Designing a minibinder against a bacterial flagellar protein

Target, a bacterial flagellar protein: MDVTTCSRCGKLFNHISGPRICPVCLKEFDDKFPEVKKYVYEHPHTGIAELSEAMDIPAKQIKRWIREERLSFADDSPVGIECEGCGTMIKTGRYCPVCKEKFTKGFGDAAGLNRKPVSAPPRRKDGESKMRFLD

Starting binder: GDLFEELEEYFDDDDRRYYHDRNFRFYMRLMMRVIRRYFRRGRRRGESYREALREAKKYFKFFFYLYEQLYRKYFLQ

The two are predicted to dock like this:
Amino acid sequence: MDVTTCSRCGKLFNHISGPRICPVCLKEFDDKFPEVKKYVYEHPHTGIAELSEAMDIPAKQIKRWIREERLSFADDSPVGIECEGCGTMIKTGRYCPVCKEKFTKGFGDAAGLNRKPVSAPPRRKDGESKMRFLD
Amino acid sequence: GDLFEELEEYFDDDDRRYYHDRNFRFYMRLMMRVIRRYFRRGRRRGESYREALREAKKYFKFFFYLYEQLYRKYFLQ
């Protein structure tokens, strides 16, 4: 049992994996999400720090929503989030198209295995892992 | 030390989400061969240790992104 303190509220909870945020606080974030979307719609140029203060939600959680493509900055906003590869501004997600192409090609070229992640779904088997990189 | 150990210092809780998954660990071992090759190539080309490590970290974190994309598409629908 990995008992730790919640990074938001400080209470003890059993942490297995993922963010060090207790289930109660995670539920509060989920309950607040519609309000967050409304606030962003009403304040299309708000940044992560301003939104965090306004909604009382950690900036890291807001960043997760953006990285998961559940929340997006407006196309005409002067603000955004940085591409994790090169730092260029993007409005949602984790990587700009240039970095996606660069790293995907980089793995293929350097691996010598000539393998890339492909769209073809792996088949499920009885009791077998669901996560296989197969053609 | 070992390049993998140094890259692990830069994990956060989101990056560790799949760390205990057997398939993730299998593909991570394969991808670390690629990542080590890039790190060594950068060092041989005159990049500082820190520059080579920074670039290796980018490939390392991109692997988590790729794994998450495939996992979400095919296993968490």
């Amino acid at each position: 049992m990995d008992v730790t303190t919640c990074s938001r509220c400080g209470k003890l909870f059993n942490h297995i994996s993922g963010p060090r945020i207790c289930p109660v606080c995670l539920k509060e974030f989920d309950d607040k999400f519609p309000e967050v979307k409304k606030y962003v719609y009403e304040h299309p140029h708000t940044g992560i720090a301003e939104l965090s203060e306004a909604m009382d939600i950690p900036a890291k959680q807001i960043k997760r929503w953006i990285r998961e493509e559940r929340l997006s900055f407006a196309d005409d906003s002067p603000v955004g989030i940085e591409c994790e590869g090169c730092g260029t501004m993007i409005k949602t997600g984790r990587y700009c198209p240039v970095c996606k192409e660069k790293f995907t090609k980089g793995f293929g070229d350097a691996a010598g295995l000539n393998r890339k992640p492909v769209s073809a779904p792996p088949r499920r088997k009885d009791g077998e892992s669901k996560m296989r990189f197969l053609d | 030390g070992d390049l993998f150990e140094e890259l692990e210092e830069y994990f956060d809780d989101d990056d560790r989400r799949y760390y205990h998954d057997r398939n993730f660990r299998f593909y991570m071992r394969l991808m670390m061969r690629v990542i080590r090759r890039y790190f060594r190539r950068g060092r041989r080309r005159g990049e500082s240790y820190r520059e080579a490590l920074r670039e290796a970290k980018k490939y390392f974190k991109f692997f988590f992104y790729l794994y998450e994309q495939l996992y979400r598409k095919y296993f968490l629908q």

All structures and outcomes here were computed rather than measured, with each change judged by how a model rated the predicted interface.

Trial 1. The swap D13E made no appreciable difference to the prediction. In the binder's second helix, D13 had rested against target P19 and formed a salt bridge with R20. The longer glutamate kept P19 but hydrogen-bonded to the backbone of R20 instead, and the binder moved somewhat. One polar contact apparently substituted for another, and the starting design remained the running best.

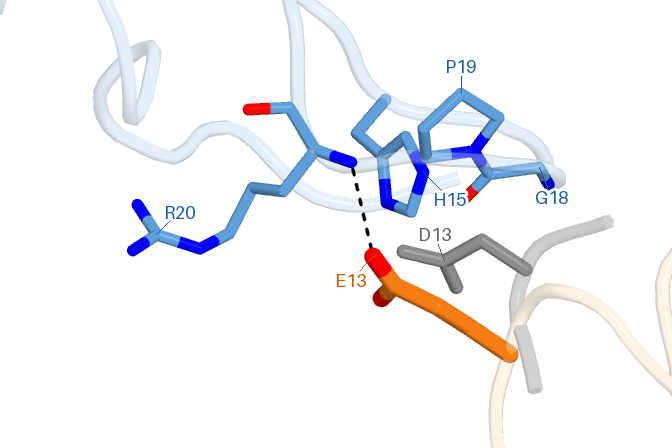
D13E near target G18, P19 and R20, with the old side chain gray, the new one orange and the target's residues blue. These views use one predicted model apiece and draw its polar contacts as dashes; a bond that most other predictions lack is treated as absent in the text.

Trial 2. Y38F+F62H came out far behind in the prediction. Y38, in helix 3, had lain against target G106 and A110 and hydrogen-bonded to the G106 backbone. F62, in helix 4, had nestled among target Y95, K100, F103 and F107. The variant could not be placed reliably. A polar histidine plausibly suited that largely nonpolar site poorly, although the loss of the tyrosine hydroxyl may also have mattered.

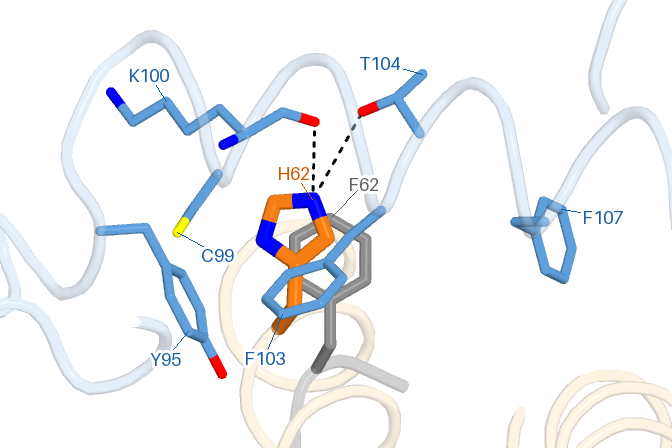
F62H among target Y95, K100, F103 and F107.

Trial 3. The calculation strongly disfavored Y59L+R72K, and gave no dependable binding position. In helix 4, Y59 had covered target F103, G106 and F107, whereas R72 only grazed target E68. Glycine leaves room for a flat ring to approach a helix closely, so replacing the tyrosine with a branched leucine was the likelier cause.

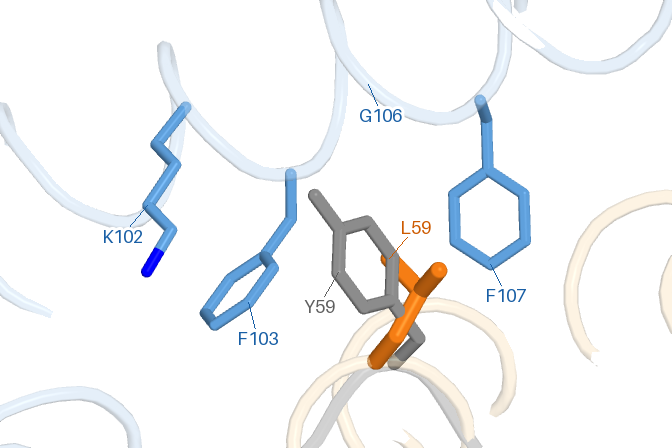
Y59L beside target F103, G106 and F107, with the variant overlaid on the earlier pose.

Trial 4. With Y38I, the binder was predicted to bind more tightly. Isoleucine kept the contact with target A110 but gave up both the packing and the hydrogen bond at G106, and the binder settled into a different position. That hydrogen bond was evidently dispensable, and a compact hydrophobic side chain may have let helix 3 sit more comfortably against the target helix. This design became the running best.

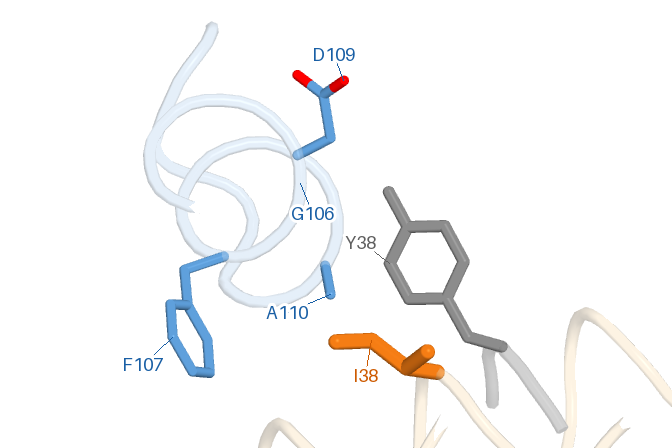
Y38I next to target G106, F107 and A110.

Trial 5. R17Q+F26R+Y27F was less likely to bind, by the model, than the running best. Binder R17 had made a salt bridge with target E68 and a backbone hydrogen bond with S17, while the neutral glutamine merely leaned on G18. Binder D13 also lost its packing against target R20, though E55 gained a salt bridge with K102. Positions 26 and 27 had no lasting contact with the target before or after, so the lost charge pair was the most visible, but unproven, explanation.

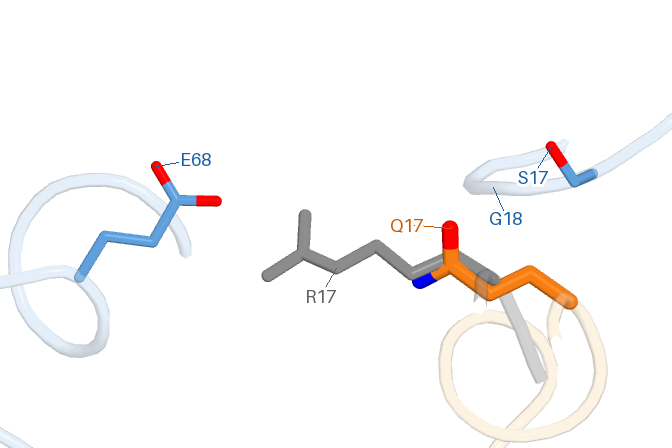
R17Q with target S17, G18 and E68.

Trial 6. Y59N+K61Y fell far behind in the prediction, with no trustworthy complex to inspect. K61, in helix 4, had only brushed target E84, R94 and Y95. A small, polar asparagine could hardly replace the Y59 ring over target F103, G106 and F107, which again pointed to position 59, though the added bulk at 61 could have contributed.

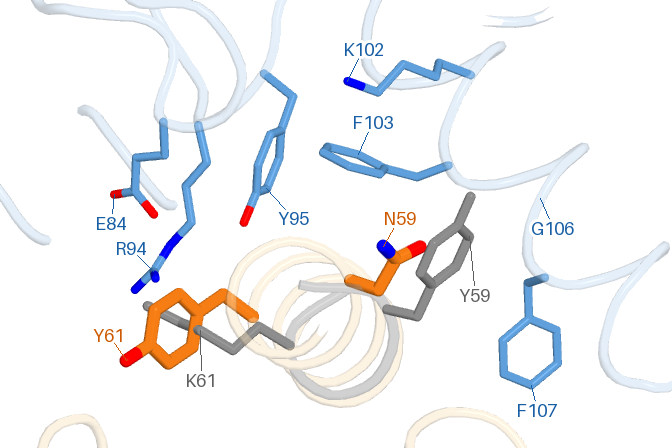
Y59N+K61Y facing target E84, R94, Y95, F103 and F107.

Trial 7. D14Q+D15E+H20Q was disfavored by the calculation. Binder D14 and D15 had formed salt bridges with target R64 and R94, and H20 had touched S17. In the repositioned binder, Q14 only skimmed target S17 to P19, and the other new residues held no contact. The bridges from binder D13 to target R20 and from R17 to E68 disappeared too. A new contact between binder F63 and target F107 apparently could not offset this loss of charge pairing.

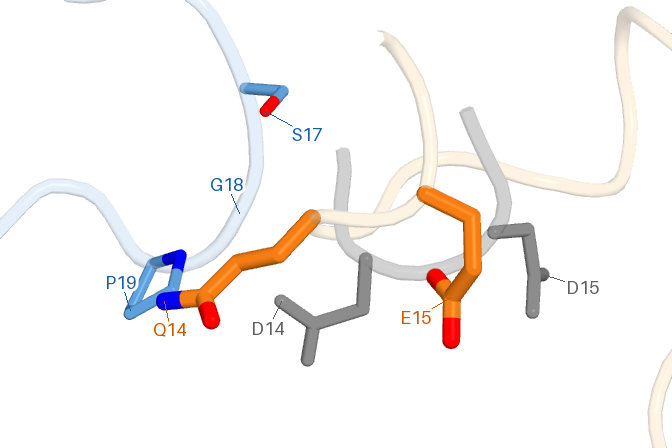
D14Q+D15E near target S17, G18 and P19, with the old binder overlaid on the new pose.

Trial 8. V34L+F63M came out ahead in the prediction and became the running best. In helix 3, leucine met the same target residues as valine had, F107, A110 and A111, perhaps filling the space beside the alanines more fully. M63 lightly touched F107, where F63 had made no stable contact. Elsewhere, binder E55 gained a bridge to target K102, while D13 lost its packing against R20 and R17 its hydrogen bond to S17. Neither swap could be credited alone.

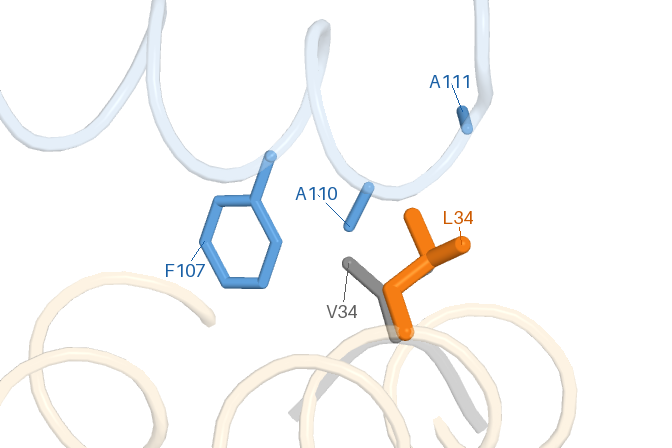
V34L against target F107, A110 and A111.

Trial 9. The model rated F62Y+Y65S+R72F less likely to bind. Y62 kept the neighbors of F62 and added hydrogen bonds to target Y95 and T104, and F72 rested against target E68. However, binder Y65 had lain across target R94 and Y95, and the short serine reached only Y95. Either that lost coverage or the cost of burying a hydroxyl at 62 may have outweighed the new contacts.

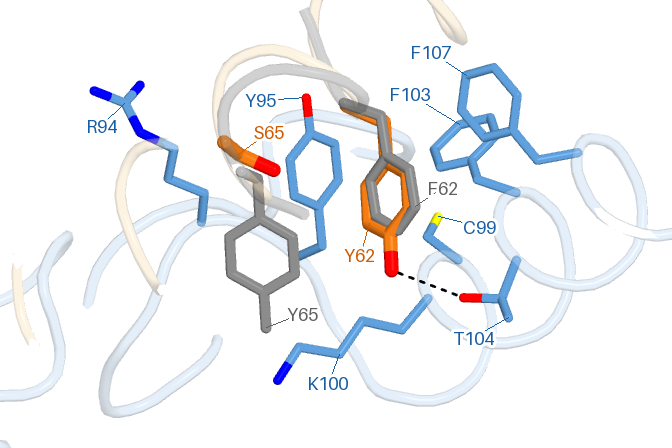
F62Y+Y65S beside target R94, Y95, F103, T104 and F107.

Trial 10. L34F+Y59T+L70I was heavily disfavored by the calculation, which found no reliable arrangement of the pair. Binder L70 had not engaged the target in the running best, but L34 and Y59 both bore on target F107. Phenylalanine may have crowded the space by A110 and A111, while threonine was probably too short to span F103 to F107.

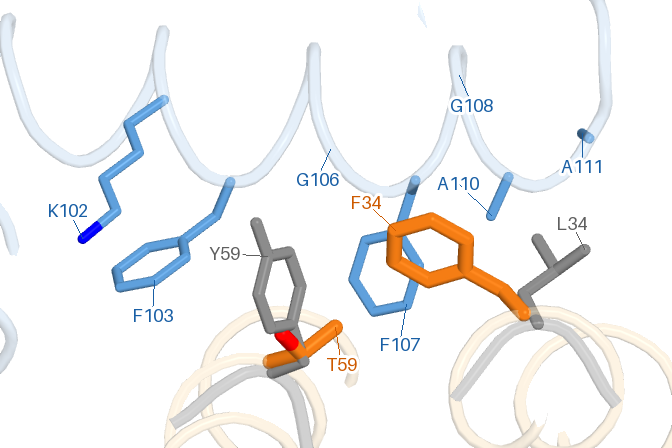
L34F+Y59T around target F103, F107, A110 and A111, with the variant overlaid on the earlier pose.

Trial 11. D13E, now made in a design carrying Y38I, V34L and F63M, left the prediction essentially level. The aspartate had touched only target G18. Glutamate reached P19 and R20, hydrogen-bonded to the R20 backbone and formed a salt bridge with K60. The richer contacts brought no clear benefit, perhaps because exposed polar pairs compete with water, and the swap was not kept.

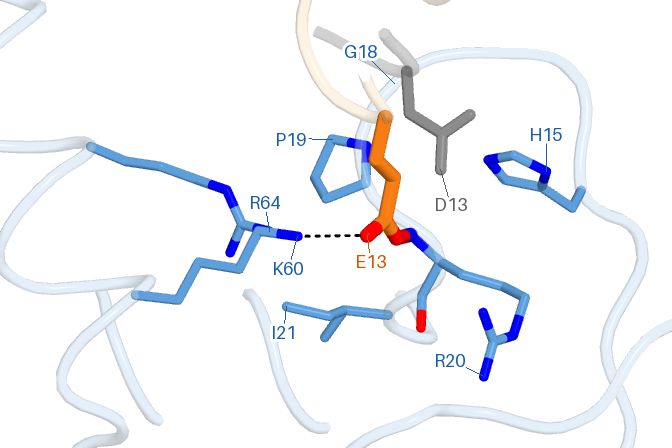
D13E with target G18, P19, R20 and K60.

Trial 12. F62W+Y65K+Y74W came out far behind the running best in the prediction, and the model could not settle on a complex. Tryptophan may have been too large for the space F62 filled among target Y95, K100, F103 and F107. Lysine at 65 also replaced a ring with a positive charge beside target R94. Binder Y74 had held no contact, making it a less likely cause.

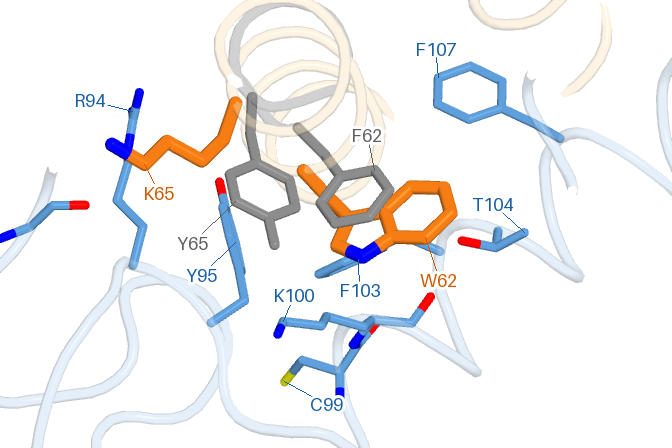
F62W+Y65K near target R94, Y95, K100, F103 and F107, with the variant overlaid on the earlier pose.

Trial 13. F4L+D13E+E55I was favored by the calculation and became the running best. E13 touched target G18 and P19 and paired with K60. Position 4, in helix 1, stayed off the interface, and I55 gave up the bridge from E55 to target K102. Binder K58 no longer sat near the like charge of K102 and hydrogen-bonded to the G85 backbone, while R72 came against target E68. Since D13E alone had been neutral, the gain presumably involved F4L or E55I, though their own contacts did not explain it.

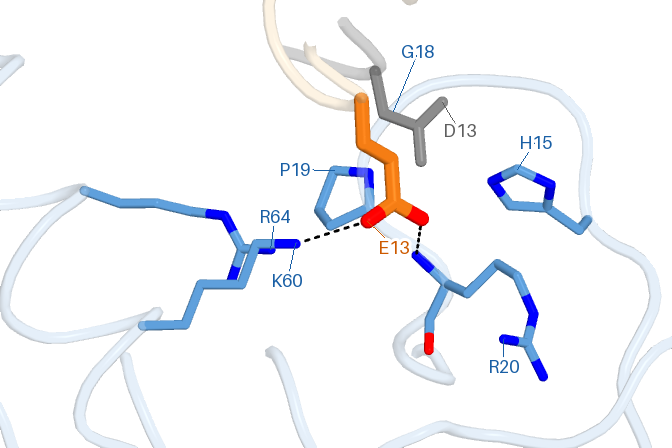
D13E beside target G18, P19 and K60.

Trial 14. The single swap Y65Q was predicted to bind much more weakly. The tyrosine had lain against target R94, Y95 and K100. Glutamine kept R94 and Y95 and even hydrogen-bonded to R94, but lost K100. Farther away, the bridges from binder D12 to target R67 and from E13 to K60 broke, and D14 no longer packed against R64. The broad tyrosine ring probably braced the interface in a way that a flexible amide could not.

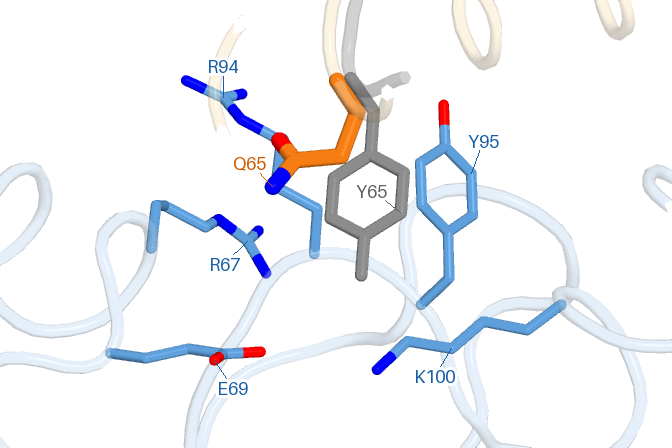
Y65Q next to target R94, Y95 and K100.

Trial 15. K58M neither gained nor lost appreciably in the prediction. Methionine preserved this helix 4 position's contact with target F103 but could not make the lysine's hydrogen bond to the G85 backbone. The useful part of the side chain therefore seemed to be its nonpolar length rather than its charged tip. The running best kept K58.

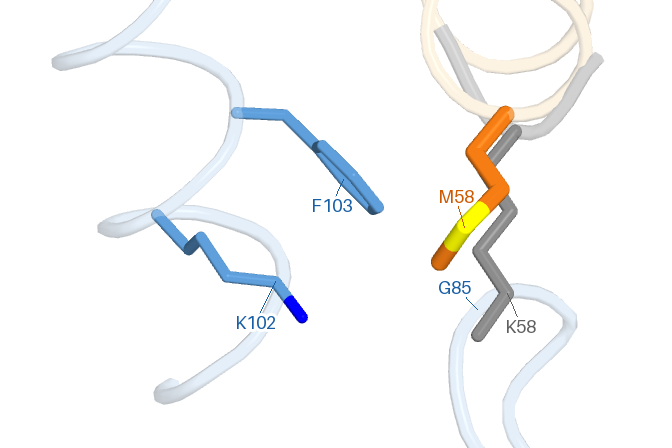
K58M with target G85, K102 and F103.

Trial 16. R41K+F62M was far less likely to bind, by the model. In helix 3, R41 had hydrogen-bonded to the backbone of target D109, a contact that lysine did not sustain. M62 retained target Y95, F103 and F107 but lost K100. Binder I38 also slipped off F107, and K61 approached the like charge of R94, although R17 regained its bridge to target E68. A flexible methionine may have filled the site less well than a ring, but either swap could have been responsible.

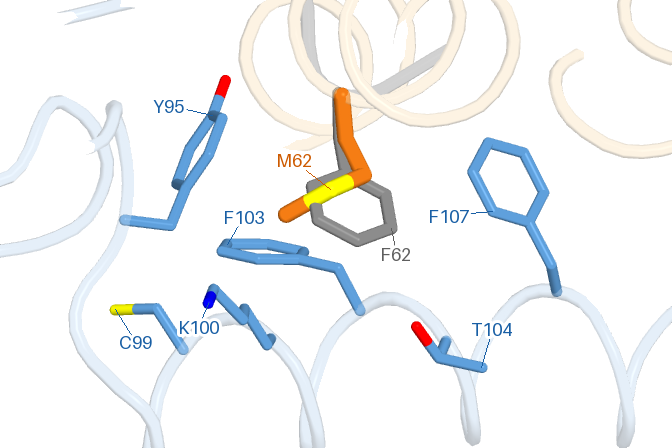
F62M among target Y95, K100, F103 and F107.

Trial 17. R17N+K58N+Y65H came out behind in the prediction. N17 only grazed the target loop around S17, and N58 kept F103 but lost the bond to G85. H65 touched Y95 alone, suggesting that a smaller, more polar ring could not stand in for tyrosine. The binder moved, trading the bridges from D12 and E13 for new ones from D14, D15 and R16 to target R20, R64 and E84, respectively. These fresh charge pairs did not make up the difference.

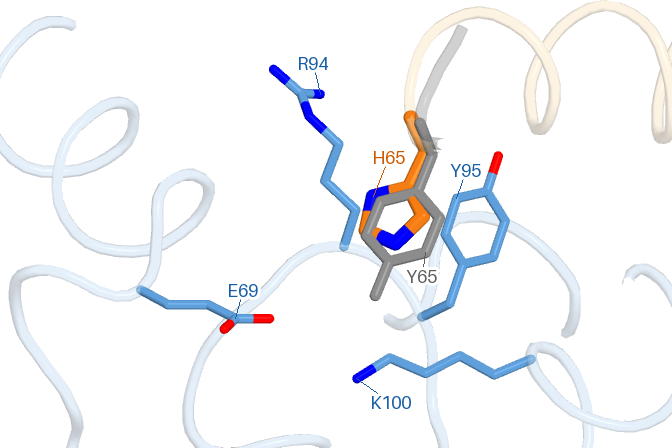
Y65H beside target R94, Y95 and K100.

Trial 18. The calculation put E13L+Y65R+E68Q far behind. Binder E13 and E68 had paired with target K60 and R94, and neither neutral replacement stayed in contact. R65 found a bridge to target E84, but lost K100 and brought a positive charge close to R94. As the binder shifted, D12 and D14 lost their bridges to target R67 and R64. Removing acids while adding a base probably matched this positively charged surface poorly.

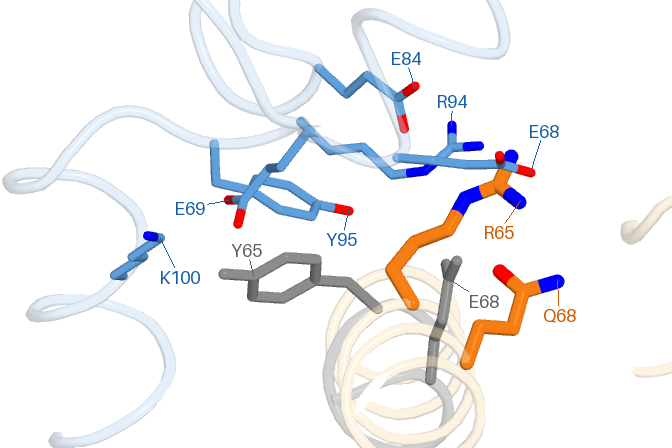
Y65R+E68Q near target E68, E84, R94, Y95 and K100.

Trial 19. I38Y+Y59F+F62L was predicted to bind far more weakly, and no credible complex emerged. All these binder positions had touched target F107. The swaps undid the favorable isoleucine at 38, removed the hydroxyl at 59 and replaced the ring at 62. Remaining largely hydrophobic was not enough, which suggested that shape mattered here, although the individual effects could not be separated.

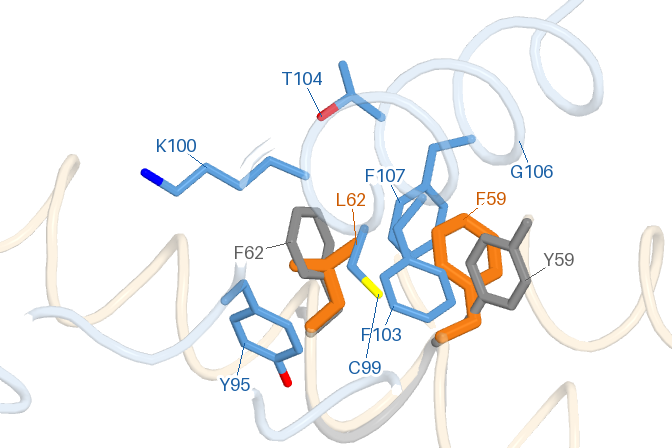
Y59F+F62L against target Y95, F103, G106 and F107, with the variant overlaid on the earlier pose.

The best design overall was that of trial 13, carrying F4L+D13E+V34L+Y38I+E55I+F63M. It came out far ahead of the starting binder in the prediction, with a confidently modelled interface.

Final binder: GDLLEELEEYFDEDDRRYYHDRNFRFYMRLMMRLIRRIFRRGRRRGESYREALRIAKKYFKFMFYLYEQLYRKYFLQ

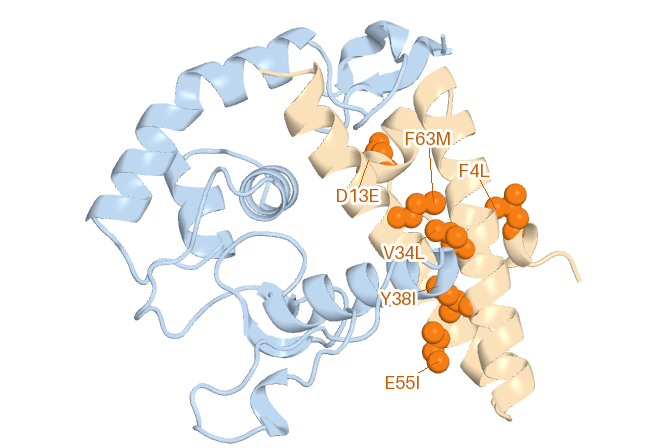
The final complex, with the target pale blue, the binder pale orange and the side chains that differ from the start as orange spheres.

The predictions favored a closely fitted hydrophobic face against the target helix running from K100 to A111. Binder M31, L34, I35, I38, Y59, F62 and L66 gathered around target F107. On helix 3, medium-sized aliphatic side chains were preferred: isoleucine at 38 and, in company with M63, leucine at 34. Beside them, R37 and R41 hydrogen-bonded to the target backbone. On helix 4, the calculation favored tyrosine at 59, phenylalanine at 62 and tyrosine at 65. The evidence was firmest at 65, since 59 and 62 were only changed alongside other positions. Position 58 accepted lysine or methionine against target F103.

Around that core, the predictions favored acids at binder positions 12 to 15 and 68, facing target K60, R64, R67 and R94, with either aspartate or glutamate serving at 13. They disfavored variants that neutralized those acids, put a positive charge at 65 beside target R94, or replaced the rings at 59, 62 and 65, even when new hydrogen bonds or salt bridges appeared in exchange.